# Shaping a minibinder against the Yersinia ruckeri alkaline proteinase inhibitor

The target is the alkaline proteinase inhibitor of Yersinia ruckeri. Its site is a patch of strands with exposed nonpolar side chains, bordered by loops rich in proline and acidic residues.

Target sequence: SSLVLPKVGDLSGQWQLQLNVSGAKICDIELKNTPITPDLIWHASGDTDCLSQLLGSAPQGWRPTPDGIMLTDETGSAVAFFERAQNGYENTLPDDAGVIVLRRVQE

Starting minibinder, 65 residues: MSEEAERELGEEFKEFMRPAGEILREVQRNAGPEAYLEFYRFYKALFYAYVYLKRKGLLEEVPEA

Predicted starting complex, target first:
């Protein structure tokens, strides 16, 4: 019961997504404490156009995962995975296409 | 038009991943933490395999003939 698992309440709040290159746009996203259907998925919302451009589709949900945070569509299917890293959460794109960083806006 | 094209890419990907995502949540609810971790690793690998093959053009539509 003392396993360090990401908790919804600890991860909820205001976050930003950005590809780790100079001049990349910053997309705002909120990870909410509000569950949605299906079970085990929580509501995410933000700048839909920015997020779609960055991720290929705008996430509508999220969930904690064993290694970090998954952003999902409205059915709970994966849009992007973000793994715990030294300074936040990172989605390392395949084929050296870059790293998308998920960071809290502020404390 | 461009919204329709973007939506179709999203729909194709959603349909591909939907059954595995449903199974992942079922495993999390019912099968215990070791099974969940193993299936999560598979689910994530499936996601990235799909993304890789799409980006390389290796999942282009194949005629049924």
């Amino acid at each position: 019961s003392s396993l360090v698992l990401p908790k919804v309440g600890d991860l909820s709040g205001q976050w930003q997504l950005q590809l780790n290159v100079s001049g990349a746009k910053i997309c705002d996203i909120e990870l909410k404490n509000t569950p949605i259907t299906p079970d085990l998925i929580w509501h995410a919302s933000g700048d839909t156009d920015c997020l779609s451009q960055l991720l290929g589709s705008a996430p509508q949900g999220w969930r904690p995962t064993p290694d970090g945070i998954m952003l999902t569509d409205e059915t709970g299917s994966a849009v992007a995975f973000f793994e715990r890293a030294q300074n936040g959460y990172e989605n390392t794109l395949p084929d050296d296409a870059g790293v998308i960083v998920l960071r809290r806006v502020q404390e | 038009m461009s919204e329709e094209a973007e939506r179709e890419l999203g729909e194709e990907f959603k349909e591909f991943m939907r059954p595995a995502g449903e199974i992942l949540r079922e495993v999390q609810r019912n099968a215990g933490p070791e099974a969940y971790l193993e299936f999560y690793r598979f689910y994530k690998a499936l996601f990235y395999a799909y993304v890789y093959l799409k980006r390389k053009g290796l999942l282009e539509e194949v005629p049924e003939a």

All structures and changes in binding described here come from computation, not from experiment. Each candidate carries edits to the current lead, which at first is the starting minibinder.

## The two helices and the strand patch

What happens with K14Y + Q28Y + Y36N, spread over both binder helices? Predicted affinity falls steeply. In the current lead, Lys14 forms a salt bridge with target Glu74, while binder Gln28 and Tyr36 both hydrogen-bond to target Arg63. Losing these polar pairings may be the cost, but the candidate cannot be placed reliably, and no single edit can be blamed.

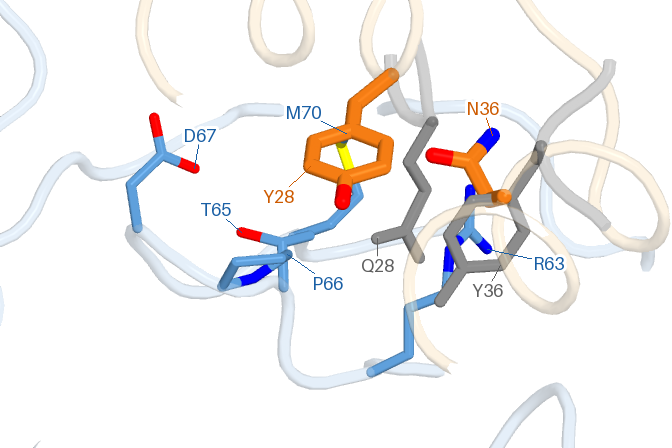
Q28Y + Y36N with the old binder laid onto the new pose, showing old side chains in gray, new ones in orange and target residues, including Arg63 and Pro66, in blue. The close-ups each come from a single predicted structure, whose polar contacts are dashed; only those that persist from model to model count as bonds in the text.

How about R25T + F47M, one edit in each helix? Predicted affinity falls slightly. Binder Arg25 lies against target Pro38, Leu40 and Ile41 and bonds to the backbone of Thr75 and Gly76; threonine instead bonds to target Arg63. Binder Phe47 covers target Ala78, Val79 and Phe81, of which methionine keeps only Phe81. Binder Phe13 now meets the vacated residues, which may soften the loss.

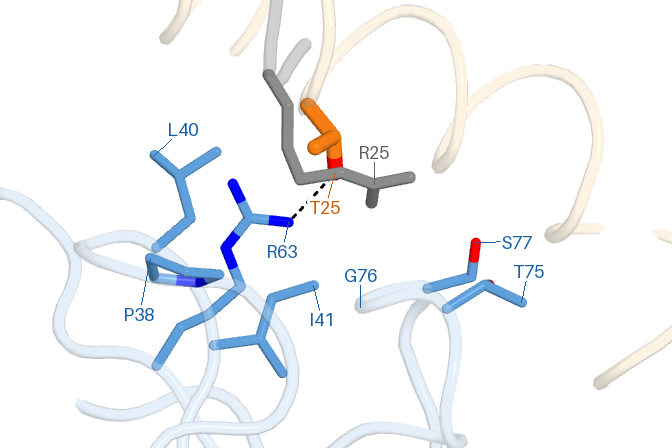
R25T among target Pro38, Leu40, Ile41, Arg63, Thr75 and Gly76.

What does Y43D + Y48K + R55F do on helix 2? It brings a large fall in predicted affinity, with no dependable pose. Binder Tyr43 and Tyr48 both rest on target Phe81, whereas binder Arg55 only grazes target Pro94 and Ala97. Charges are probably poor substitutes for rings on such a nonpolar surface.

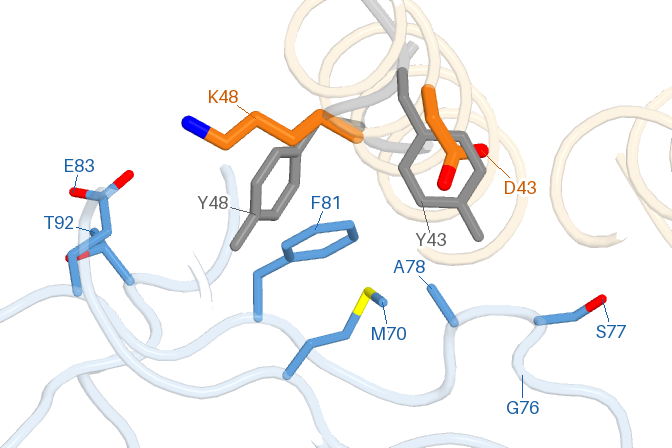
Y43D + Y48K with target Met70, Ala78, Phe81 and Glu83.

And F47Y + R55I, on the same helix? Predicted affinity falls sharply. The new tyrosine keeps target Phe81 but leaves Ala78 and Val79 for Ala80, and the isoleucine settles on target Pro94. Farther off, binder Arg25 loses target Pro38 and Leu40. The added hydroxyl may shift how the binder sits, though the two edits are not separated.

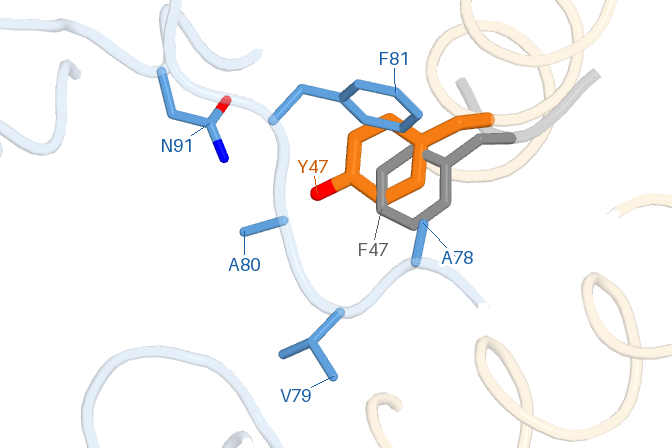
F47Y beside target Ala78, Val79, Ala80 and Phe81.

Where does K14N + Y48W take the design? Its predicted affinity falls far below the current lead's, and its placement is uncertain. Asparagine cannot reproduce the salt bridge from binder Lys14 to target Glu74. Tryptophan may also be too bulky where binder Tyr48 touches target Phe81 and hydrogen-bonds to Asn91.

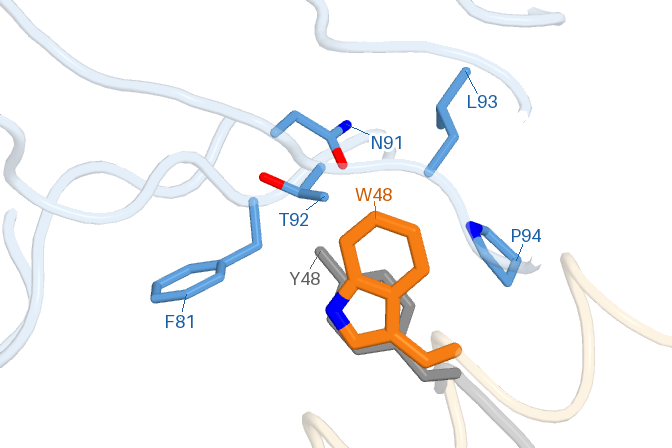
Y48W near target Phe81, Asn91 and Pro94.

What if two rings give way to smaller side chains, in F13L + Y43A? Predicted affinity falls heavily, and no clear pose emerges. Binder Phe13 merely brushes target Ala78, but binder Tyr43 nestles among target Met70, Ala78 and Phe81 and bonds to the Ala78 backbone. Alanine lacks both the ring and the hydroxyl, making Y43A the likelier cause.

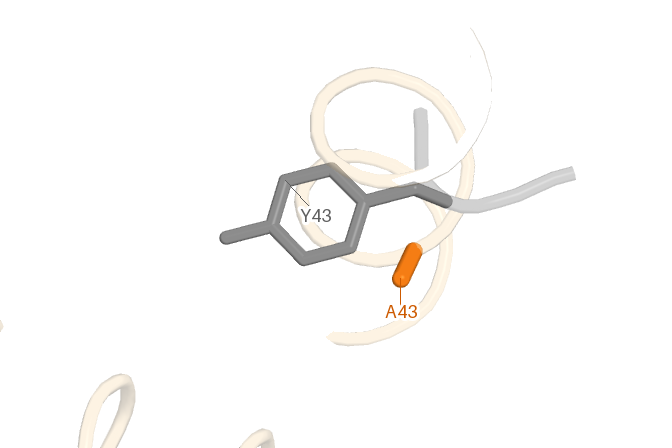
Y43A with the old binder laid onto the new pose and no target residue near enough to draw.

## The loops around the strands

How does helix 1 respond to M17Q + Q28V? A steep fall in predicted affinity follows. Binder Met17 hardly reaches target Ser77, while binder Gln28 leans on target Leu40 and bonds to Arg63. Valine cannot make that bond and is less comfortable in a helix, a plausible explanation although the new pose is unreliable.

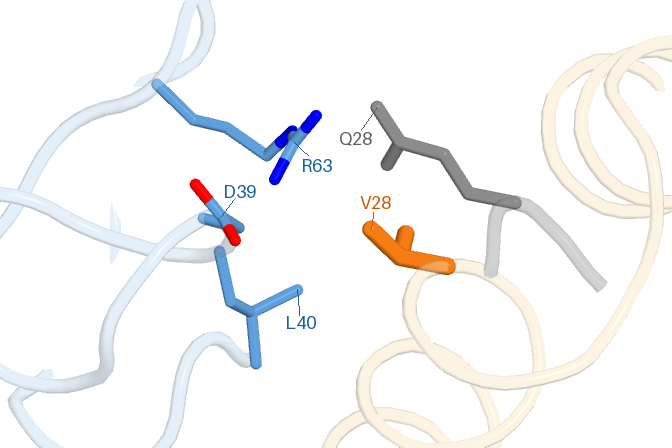
Q28V with target Asp39, Leu40 and Arg63.

What should we expect from Y40N + Y48M on helix 2? Predicted affinity falls a long way, leaving no trustworthy pose. Binder Tyr40 lies along the target loop from Thr65 to Asp67, hydrogen-bonding to both of those residues, and reaches Phe81. Asparagine is probably too short to do all this, and methionine gives up the hydroxyl that binder Tyr48 offers target Asn91.

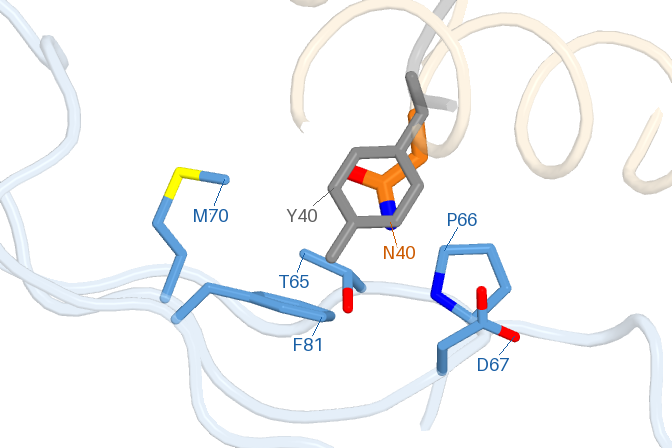
Y40N with target Thr65, Pro66, Asp67 and Phe81.

Which way does R18H + Q28I move things on helix 1? Predicted affinity falls sharply, and the binder's position is unresolved. Binder Arg18 only skims target Thr75 and Ser77, so suspicion rests on losing the bond from binder Gln28 to target Arg63. Tyrosine, valine and isoleucine at position 28 all accompany large falls, though always alongside other edits.

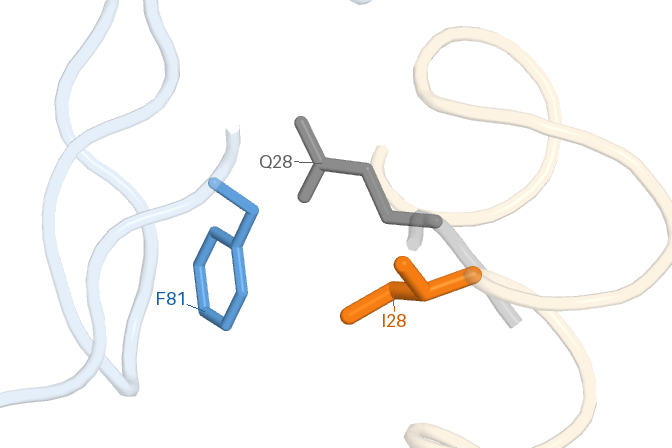
Q28I and target Phe81, with the old binder laid onto the new pose.

What comes of P33E + F47H on helix 2? Predicted affinity rises, and this candidate becomes the current lead. Binder Pro33 has no lasting contact, whereas glutamate meets target Ser2 and Leu3 and bonds to the Leu3 backbone. Histidine preserves the packing on target Ala78, Val79 and Phe81 and adds a bond to the Val79 backbone. Either gain may outweigh binder Tyr48 letting go of target Phe81 and Asn91.

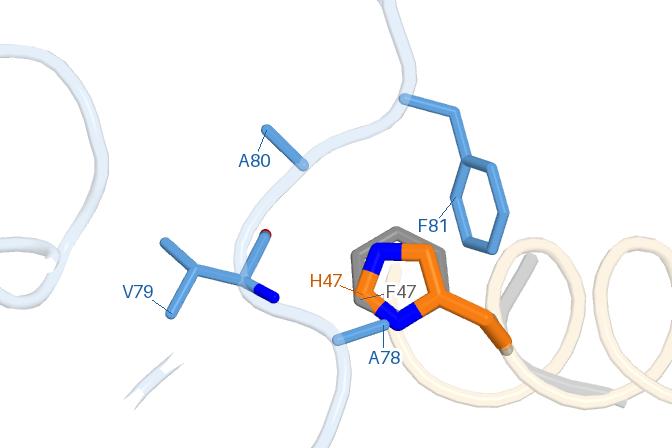
F47H against target Ala78, Val79, Ala80 and Phe81.

With those edits kept, how does R18N + K44M fare? Predicted affinity falls steeply. On helix 2, binder Lys44 forms salt bridges with target Asp67 and Glu83, which neutral methionine cannot do. The binder adopts a different pose, with the methionine on target Leu54 and Leu55 and the asparagine on target Asp95. This suggests that the lysine's charge helps set the orientation.

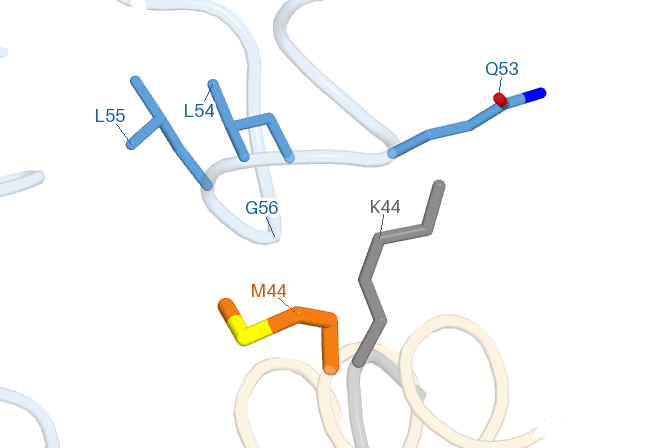
K44M near target Leu54 and Leu55, with the old binder laid onto the new pose.

## The rim and its neighbors

What about E11R + A49L + R55F? Predicted affinity rises, so all three edits join the current lead. Binder positions 11 and 49 make no steady contact before or after. Near the end of helix 2, Arg55 rests on target Pro94; phenylalanine covers both Pro94 and Ala97, and binder Tyr48 regains target Phe81. A ring plausibly suits this nonpolar edge, and the earlier fall involving R55F probably reflects its companion edits.

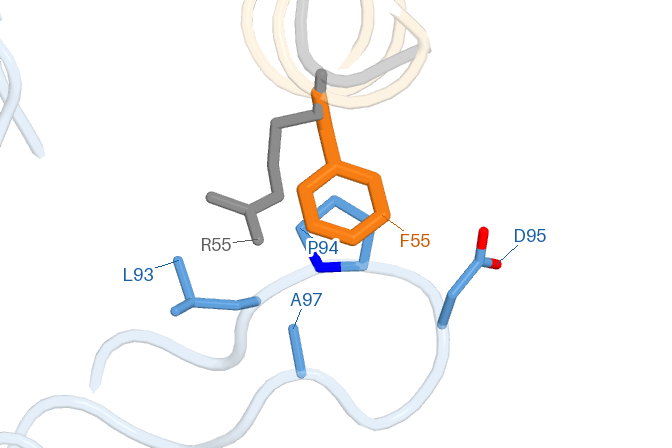
R55F beside target Leu93, Pro94, Asp95 and Ala97.

What do the larger side chains of L24Y + K56R bring? The result is a large fall in predicted affinity. On helix 1, Leu24 scarcely touches target Arg63, while tyrosine bonds to it and also contacts target Leu40 and Met70. Arginine keeps the salt bridge to target Asp95. However, binder Arg25 loses target Pro38, Ile41 and Gly76, so the ring may gain its contacts at a neighbor's expense.

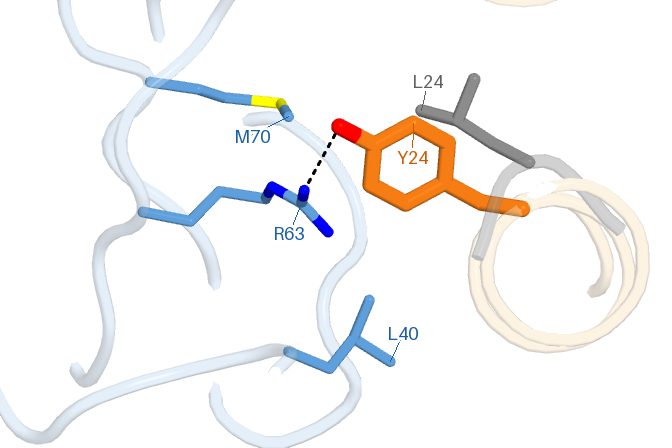
L24Y among target Leu40, Arg63 and Met70.

How does Y50K + E60I, in helix 2 and the loop after it, compare? Predicted affinity rises slightly, and both edits are carried forward. Neither original residue holds a steady contact. The lysine just grazes target Ala78 and the isoleucine gains no partner, so the contacts do not explain the gain.

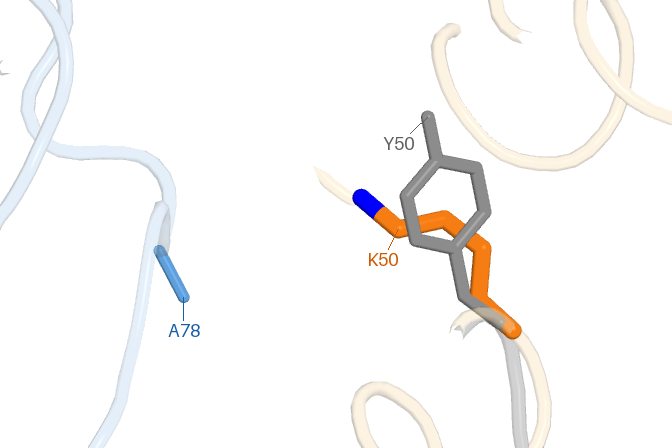
Y50K with target Ala78.

What is the effect of E22K + N30E + L46V? There is a slight fall in predicted affinity. None of these helical positions engages the target steadily in either form. Any effect seems indirect: binder Arg25 leaves target Pro38 and nears the like charge of target Arg63, while binder Gln28 slips off target Leu40.

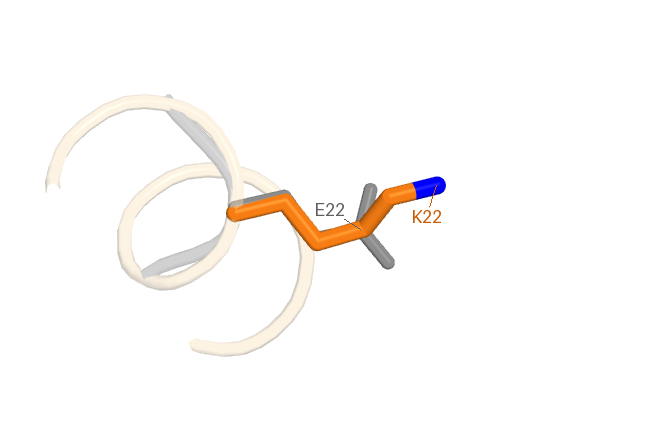
E22K, with no target residue close enough to be shown.

And if the combination is E22K + Y43D? Predicted affinity falls sharply, with no credible pose. Since E22K also appears in a candidate that loses little, Y43D is the stronger suspect. It puts a short, charged side chain where the tyrosine ring covers target Met70, Ala78 and Phe81.

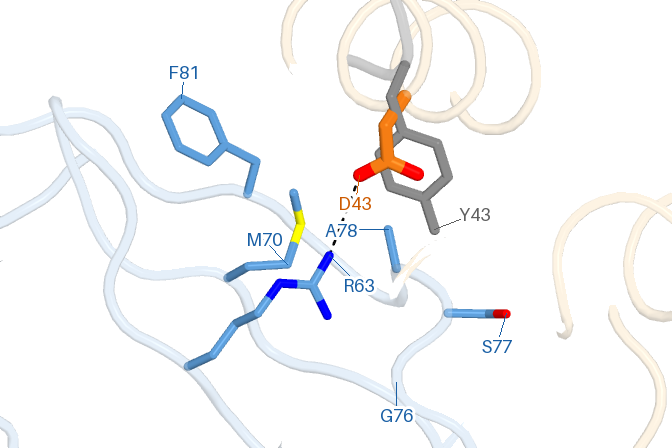
Y43D with target Arg63, Met70, Ala78 and Phe81.

What happens when helix 2 neighbors trade identities, in Y36L + L37Y? Predicted affinity falls. Binder Tyr36 bonds to target Arg63 and rests on Pro66, but leucine there touches target Leu5 instead. The new binder Tyr37 keeps its predecessor's contact with target Pro66 and adds Leu3, apparently too little compensation.

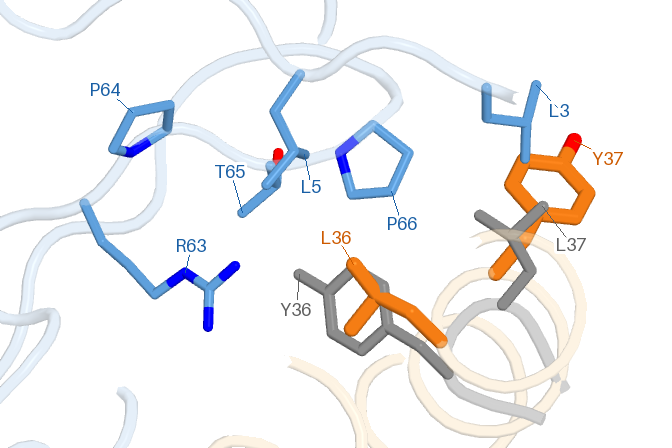
Y36L + L37Y with target Leu3, Leu5, Arg63 and Pro66.

## The interface as a whole

The best design is the candidate that adds Y50K + E60I, and its predicted affinity is far above that of the start. Altogether it carries E11R + P33E + F47H + A49L + Y50K + R55F + E60I.

Final sequence: MSEEAERELGREFKEFMRPAGEILREVQRNAGEEAYLEFYRFYKALHYLKVYLKFKGLLIEVPEA

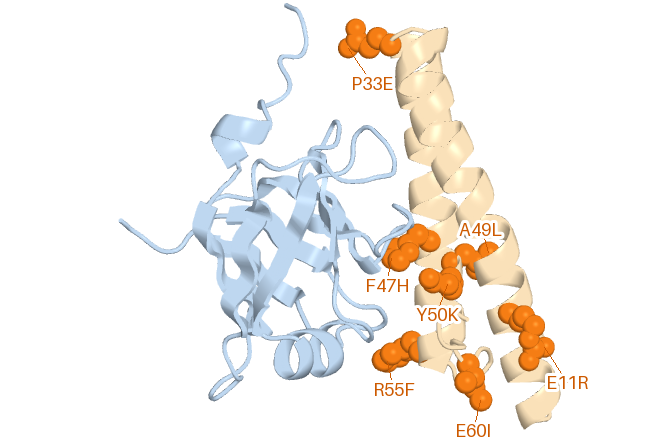
The final complex, with the target in pale blue, the binder in pale orange and side chains that differ from the start as orange spheres.

What, then, does this target want? The predictions favor an aromatic face on helix 2, with binder Tyr40, Tyr43, His47 and Tyr48 gathered around target Phe81 and the tyrosines also making hydrogen bonds. Nonpolar binder Val51 and Phe55 extend that face to target Pro94. His47 and Glu33 are favored as a pair, although their bonds to the target backbone do not persist in the confidently modelled final complex.

Around this center, the predictions favor matched polar partners: binder Gln28 and Tyr36 for target Arg63, binder Lys44 for target Asp67 and Glu83, and binder Arg29 and Lys56 for target Asp39 and Asp95, respectively. The long binder Arg25 spans the target loops bearing Leu40 and Gly76.

They disfavor small or charged replacements for the central tyrosines, a neutral residue at 44, the loss of glutamine at 28, and tyrosine at 24 or 47. Because every candidate combines edits, each of these preferences remains an inference.